Mutations in a minibinder against an HxlR-type helix-turn-helix protein

The starting design was a 78-residue, three-helix minibinder that lay against its target, an HTH hxlR-type domain-containing protein from Methanococcus maripaludis, mainly through its third helix.

Target sequence: MLLKLIAKTHASEIIKSLEKNDELHFGGICKYVEGHKNSINRILQELYDEGIVEKREENYSPKISKSYYKLTDFGKEVSKIIDQLEVLEHRYYEAKNKPL

Starting binder sequence: GPPRKLSPENLEIVRRVVEDFKRDNPDSTDLFSYFDELLEVVQDRLGGTAPSEDVEEEVSDMLQGVLDERAEARRAAQ

Predicted structure:
Amino acid sequence: MLLKLIAKTHASEIIKSLEKNDELHFGGICKYVEGHKNSINRILQELYDEGIVEKREENYSPKISKSYYKLTDFGKEVSKIIDQLEVLEHRYYEAKNKPL
Amino acid sequence: GPPRKLSPENLEIVRRVVEDFKRDNPDSTDLFSYFDELLEVVQDRLGGTAPSEDVEEEVSDMLQGVLDERAEARRAAQ
Repeated sequence: MLLKLIAKTHASEIIKSLEKNDELHFGGICKYVEGHKNSINRILQELYDEGIVEKREENYSPKISKSYYKLTDFGKEVSKIIDQLEVLEHRYYEAKNKPL
Repeated sequence: GPPRKLSPENLEIVRRVVEDFKRDNPDSTDLFSYFDELLEVVQDRLGGTAPSEDVEEEVSDMLQGVLDERAEARRAAQ
């Protein structure tokens, strides 16, 4: 379910890193997203499987590929929804935390 | 994509270490569990000729590429 996925640790940060930078290899994503690389990899694969992220490959060698990640058109729409949720959240907490 | 930061000679060293690791671990989905050990092997062979950050980035990308490849193979087999 999309809501469950984007609520997972790292998911919104990965999406935002790709929106900001257009395309990143995995090491680039890890500069924006703090966490264990196994956890980042797992969420990235889920975002790929759900069509939020796409990838293209280049080769290091015949035996090892290098992947570059980018938001799909669907992923860009998801990023817009995340932005709207963040605006709503900030408005709520700002109002709640105002003195008097 | 951004250009590679390692020299061709240093990139070849990293590539060979990761290829041997890939061969020795043919079915693992958890290659990053060995990341620090693999970095030690790579850094020893490089003899300090490359910045640690650039080596870590390159090893991370190579391991991710192996995992992506294995994920695609599993999807195709289903």

Along that helix, binder E57, D61 and Q64 met target H25, F26 and G27, while binder D68, E72 and R75 reached toward target Q45, Y48 and K55. The first helix lay beside target S61, K63 and I64, and F32 in the second touched target F26, K37 and N38. All structures and binding effects here were computed, and however plausible, none was measured. Each candidate was made from, and compared with, the best design so far, termed the incumbent.

The first candidate carried R4->Q/G65->F, and the predicted outcome was a steep decline in binding, with no reliable bound structure. Binder R4 had made no lasting contact, whereas G65 lay just against target S65. A phenyl ring may not have fitted where glycine allowed a close approach.

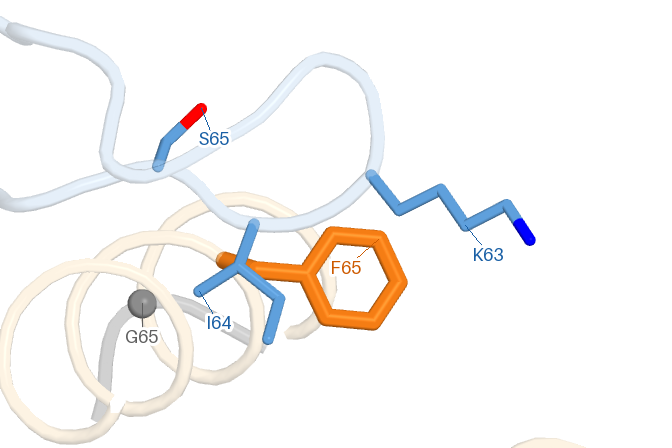
G65->F overlaid on the earlier pose near target K63, I64 and S65, with the old side chain gray, the new one orange and target residues blue. Here and below, any dashes link polar atoms that lie close in one sampled model; the discussion ignores those that don't recur across predictions.

With R4->Q/E57->I applied, modelled binding weakened greatly and the binder's placement became uncertain. Binder E57 had hydrogen-bonded to target H25 and formed a salt bridge with target K31. Isoleucine can do neither, a plausible cause, although R4->Q was again present.

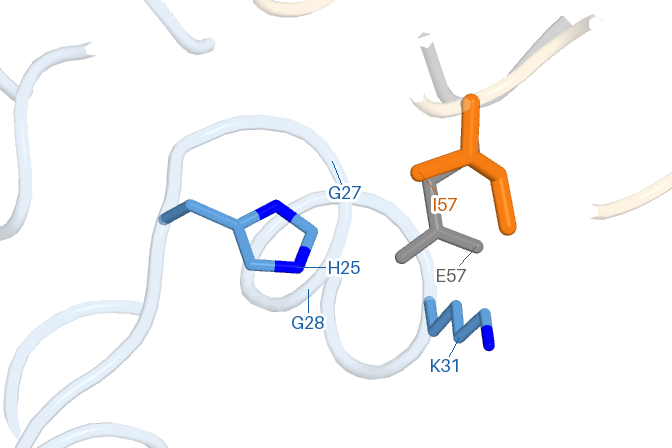
E57->I with target H25, G27, G28 and K31.

Were the binder to take on E58->L/D61->S, the expected result would be a large loss of binding. No dependable complex emerged. Binder E58 had hydrogen-bonded to target Y60, and D61 to target H25 and the backbone of F26 and G27, besides pairing with target K66. Leucine cannot hydrogen-bond through its side chain, and serine probably lacked the reach and charge to replace aspartate.

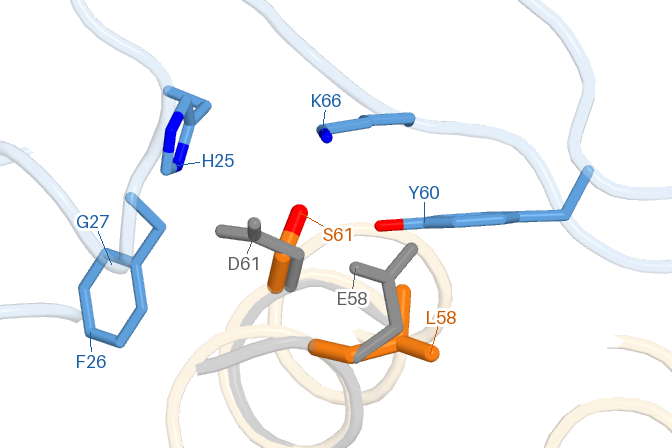
D61->S/E58->L overlaid on the earlier pose near target H25, F26, G27, Y60 and K66.

With D61->Y/Q64->A introduced, predicted affinity fell sharply and the binding mode was unresolved. Tyrosine put a bulky ring where the binder's small carboxylate had met the target backbone. Alanine removed the amide that had rested against target F26 and hydrogen-bonded to target N41 and Y69. Either change could have been responsible.

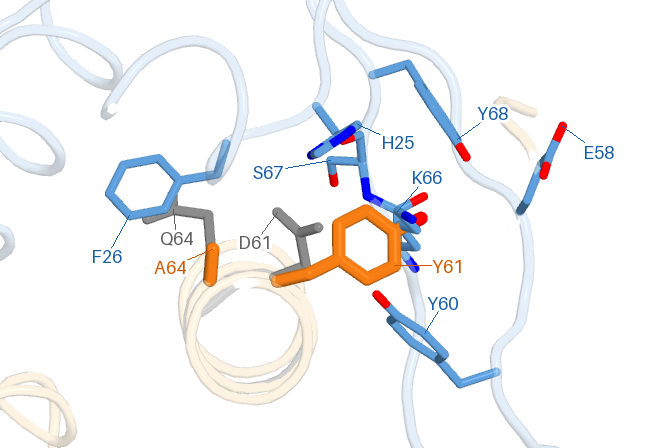
D61->Y/Q64->A overlaid on the earlier pose near target H25, F26, E58, Y60, K66, S67 and Y68.

The next change was G65->Q/R75->M, and the computed outcome was a severe decline, without a trustworthy pose. Glutamine again added bulk beside target S65. Binder R75 had hydrogen-bonded to target Q45, leaned on Y48 and paired with D49; methionine offered a long chain but lacked the charged, polar tip.

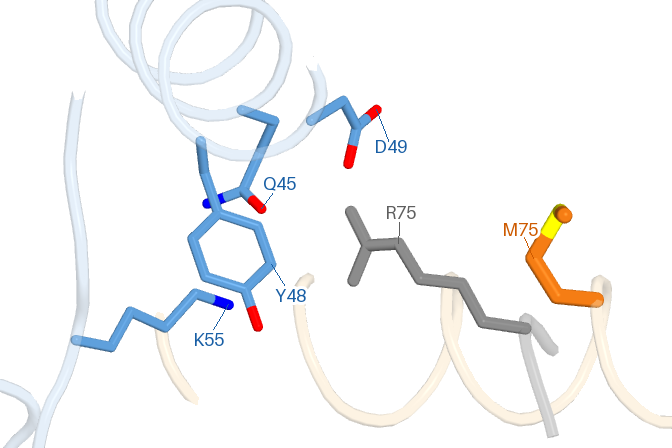
R75->M with target Q45, Y48, D49 and K55.

When E53->L/R75->A was applied, predicted binding weakened. Binder E53 had only grazed target K31, and neither new side chain kept a stable contact. Binder Q64 also lost its packing against target N41, and binder E72 came near the like-charged target E57. Removal of the arginine's interactions was the likelier cause, though it was not tested alone.

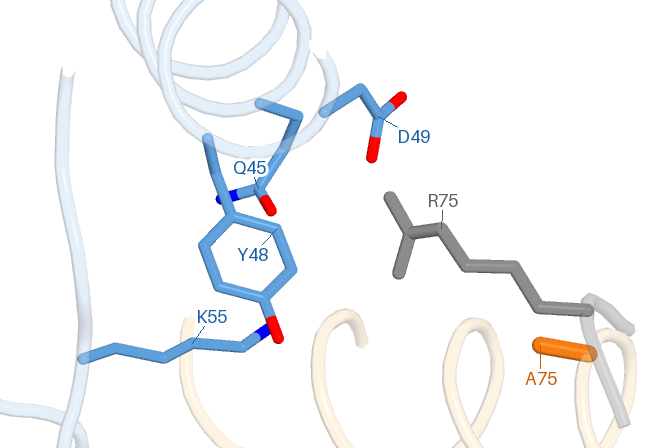
R75->A with target Q45, Y48, D49 and K55.

Taking on R4->Q/E57->Q/M62->Q gave a large predicted loss of binding and left the docking in doubt. Glutamine at binder position 57 could still hydrogen-bond but could not form the salt bridge with target K31. At position 62 it placed a polar group where methionine had nestled against target Y60 and I64, which probably suited that hydrophobic patch poorly.

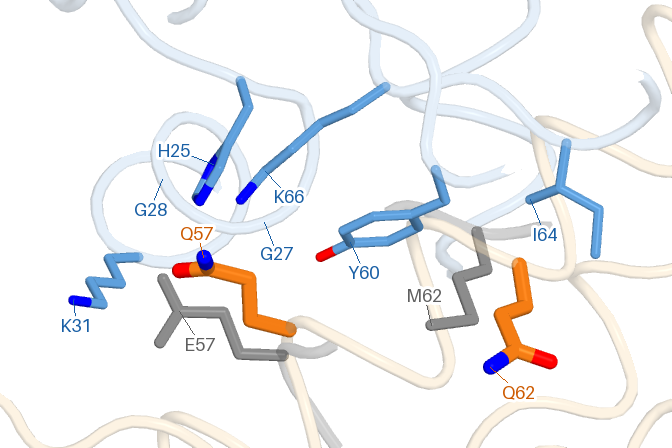
E57->Q/M62->Q with target H25, G27, G28, K31, Y60, I64 and K66.

With E19->Q/F32->N/A71->N introduced, computed affinity dropped steeply, and the binder could not be placed reliably. Binder E19 had hydrogen-bonded to target S61, and A71 had only brushed target Q45. The most drastic change was arguably at binder F32, since a small polar asparagine could hardly cover target F26, K37 and N38 as the ring had.

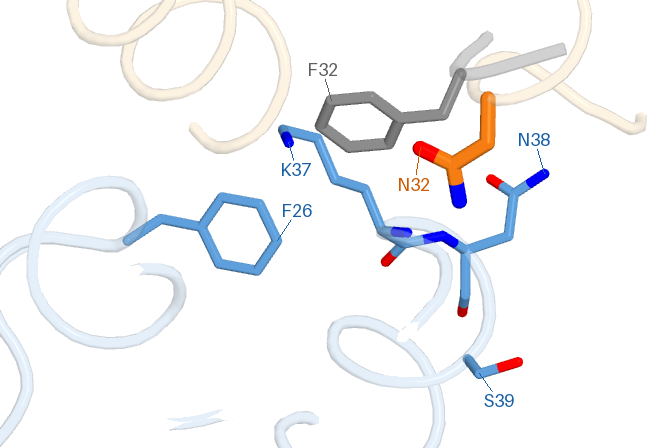
F32->N overlaid on the earlier pose near target F26, K37, N38 and S39.

The binder next received F32->P/D61->G/D68->Q, and the predicted outcome was a large decline with no settled complex. Proline removed the aromatic ring and may have distorted the second helix, while glycine removed the carboxylate facing target H25, F26 and G27. Binder D68 had hydrogen-bonded to target Q45, S67 and Y69 and paired with K55, but its share in the result could not be separated.

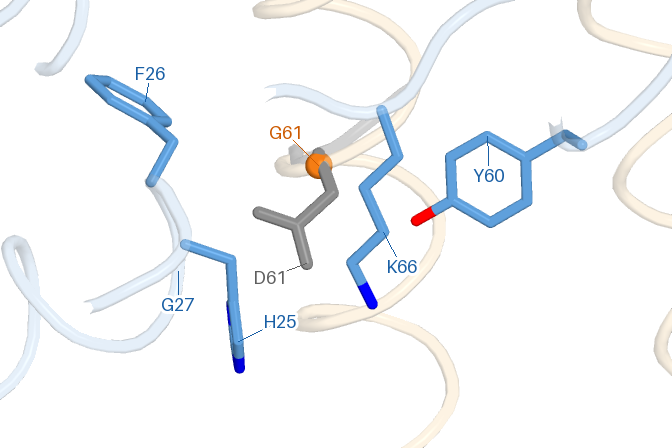
D61->G overlaid on the earlier pose near target H25, F26, G27, Y60 and K66.

When E53->S/M62->R/R75->K was applied, modelled binding weakened markedly and no convincing pose was found. Serine shortened a marginal binder residue near target K31, and lysine kept the positive charge that had paired with target D49. Arginine at binder position 62 brought a charge to target Y60 and I64, perhaps the most disruptive of these changes.

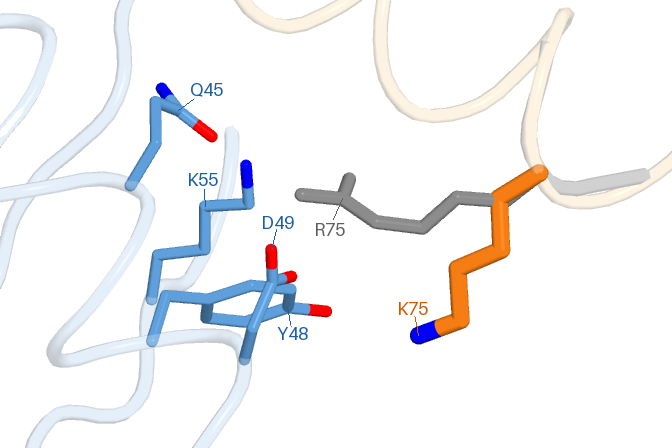
R75->K overlaid on the earlier pose near target Q45, Y48, D49 and K55.

Were the binder to take on R4->A/E19->R, essentially no change in binding would be expected. Position 4 stayed clear of the target. Binder R19 lost the glutamate's hydrogen bond to target S61 and only skimmed I64, while binder E58 traded its hydrogen bond with target Y60 for a salt bridge with K66. The E19 contacts thus appeared dispensable, and the starting design remained the incumbent.

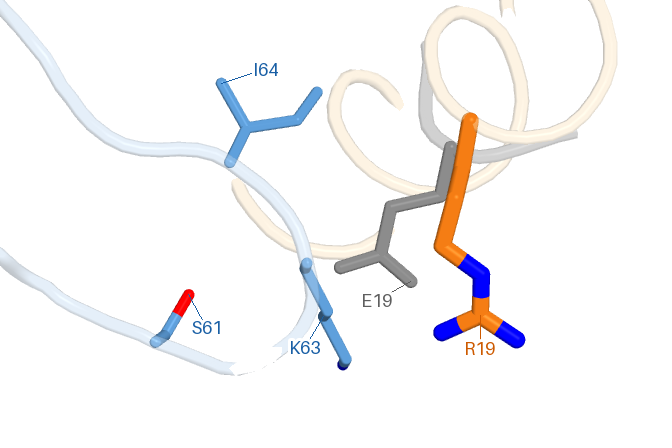
E19->R with target S61, K63 and I64.

With P3->S/D68->T introduced, predicted affinity rose greatly, and this candidate became the incumbent. Binder position 3 had no stable contact before or after. Threonine gave up the aspartate's hydrogen bonds and salt bridge, making only light contact with target K55 and E57. Elsewhere, binder E57 settled against target K31 and binder V66 against target I64, but binder V18 lost its contact with I64 and D61 its salt bridge with target K66. The contacts did not readily explain so large a gain.

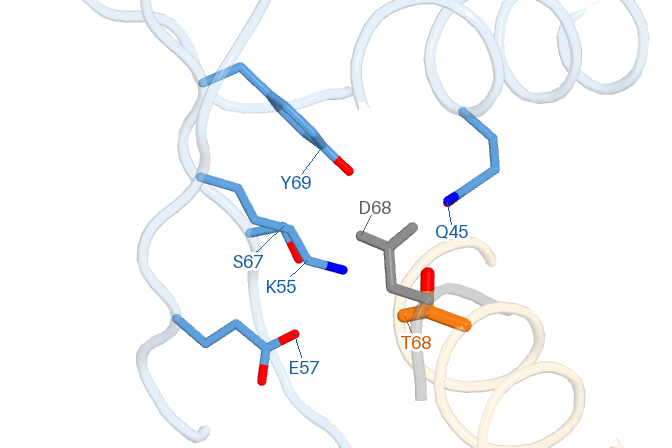
D68->T with target Q45, K55, E57, S67 and Y69.

The mutations K22->S/S60->T were made to this incumbent, and the predicted outcome was an improvement, so both were carried forward. Binder K22 had by then only grazed target K63, and serine made no lasting contact. Binder T60 kept the contacts with target F26 and K37 and added G27, suggesting that its extra methyl group filled a small gap. The backbone of binder G65 also gained a hydrogen bond to target S65, and binder E69 came to rest on target I64.

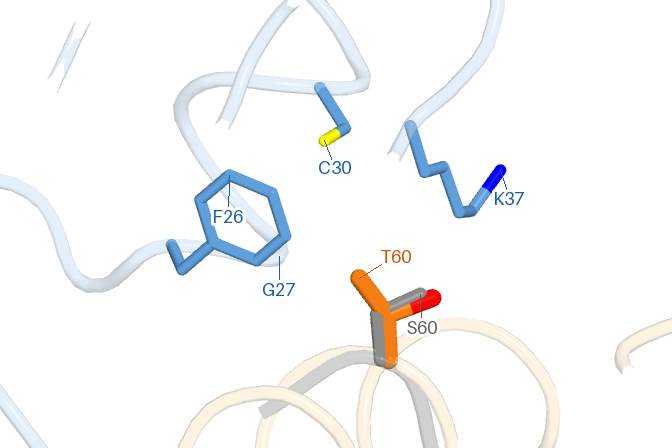
S60->T with target F26, G27, C30 and K37.

When S3->T/D30->N was applied, modelled binding persisted essentially unchanged, and the incumbent stayed. Binder position 3 lost a faint contact with target H25. Binder N30 lay against target N38 as the aspartate had, so the charge there seemed unnecessary.

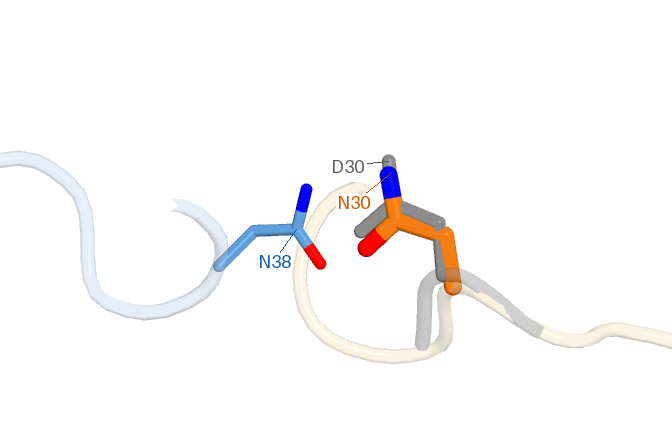
D30->N with target N38.

Taking on E12->A/D44->E/L67->A produced no appreciable change in predicted binding, and the mutations were not kept. Binder positions 12 and 44 were away from the interface, and L67 had only brushed target N41. Binder G65 and E69 lost their recently gained contacts, perhaps offset by new ones from binder R15 to target Y60 and from D61 to target K66.

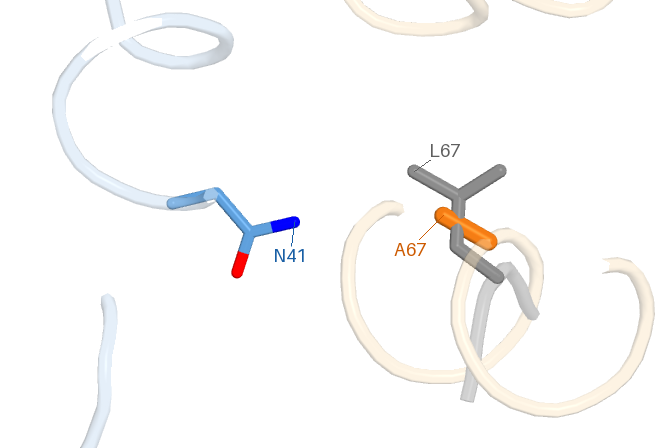
L67->A with target N41.

With R4->S/R15->I/F35->L introduced, computed affinity rose, giving a new incumbent. Binder R15 had skimmed target Y60, S61 and I64, whereas isoleucine sat firmly against Y60, a good hydrophobic partner for an aromatic ring. Binder L35 preserved the contact with target K37. S4 made no stable contact, but nearby binder P2 now lay against target E58, N59 and Y60. Better coverage of Y60 probably contributed, although no mutation was isolated.

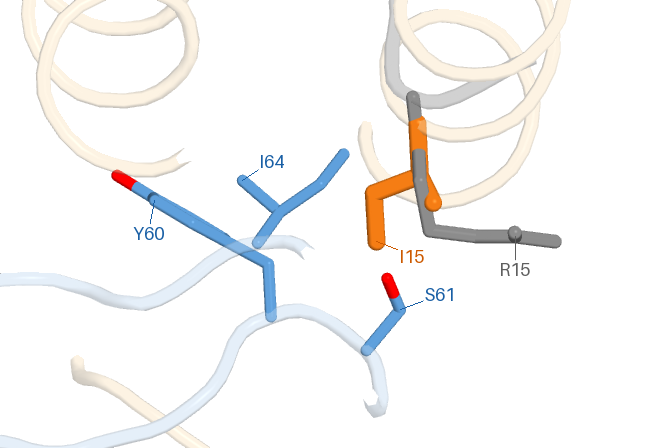
R15->I with target Y60, S61 and I64.

The change D61->K/Q64->E was then made, and the predicted outcome was a steep decline, with no reliable bound structure. Lysine reversed the binder's charge at target H25 and could not accept hydrogen bonds from the backbone of F26 and G27. Glutamate removed the donor group of the binder amide that had bonded to target N41 and Y69.

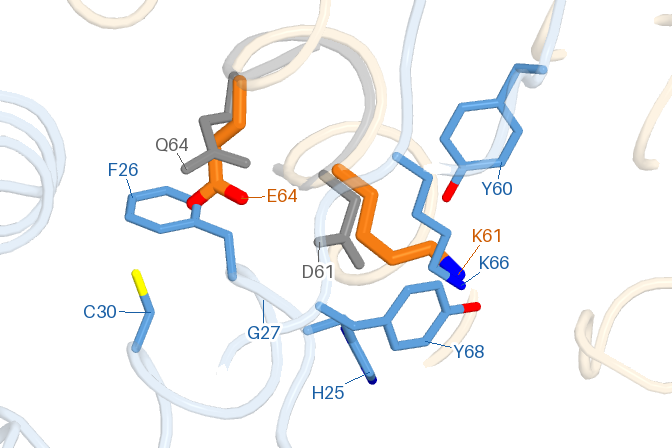
D61->K/Q64->E overlaid on the earlier pose near target H25, F26, G27, C30, Y60, K66 and Y68.

The best design overall carried P3->S/R4->S/R15->I/K22->S/F35->L/S60->T/D68->T. Its predicted binding was far better than that of the starting design, and its interface was modelled with confidence.

Final binder sequence: GPSSKLSPENLEIVIRVVEDFSRDNPDSTDLFSYLDELLEVVQDRLGGTAPSEDVEEEVTDMLQGVLTERAEARRAAQ

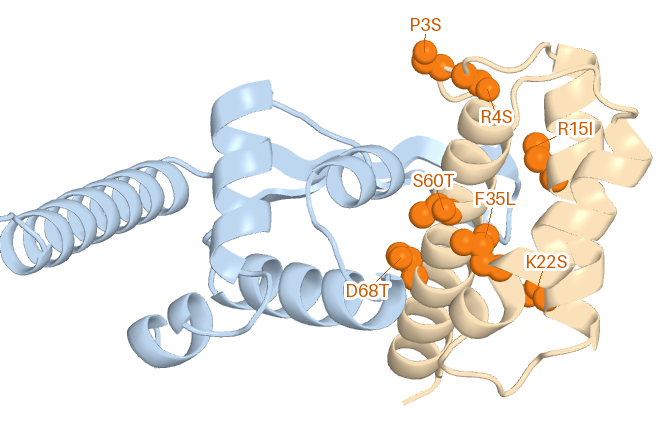
The final complex, with the target pale blue, the binder pale orange and side chains that differ from the start as orange spheres.

The predictions favored a polar core on the binder's third helix: aspartate at 61 for target H25 and the F26 and G27 backbone, glutamate at 57 for target H25 and K31, and glutamine at 64 for target N41 and Y69. Around it they favored an aromatic ring at binder 32 and threonine at 60 against target F26 and K37, glycine at 65 beside target S65, and hydrophobic side chains at 15 and 62 against target Y60. Threonine at binder 68 accompanied the largest gain, for unclear reasons, while positions 19, 30 and 67 appeared tolerant.

The predictions argued against replacing binder D61 or F32, neutralizing binder E57, adding bulk at 65 or placing polar groups at 62. Candidates that replaced binder R75 also fared worse, though it made no steady contact in the final design. Because mutations were always combined, each of these preferences remained an inference.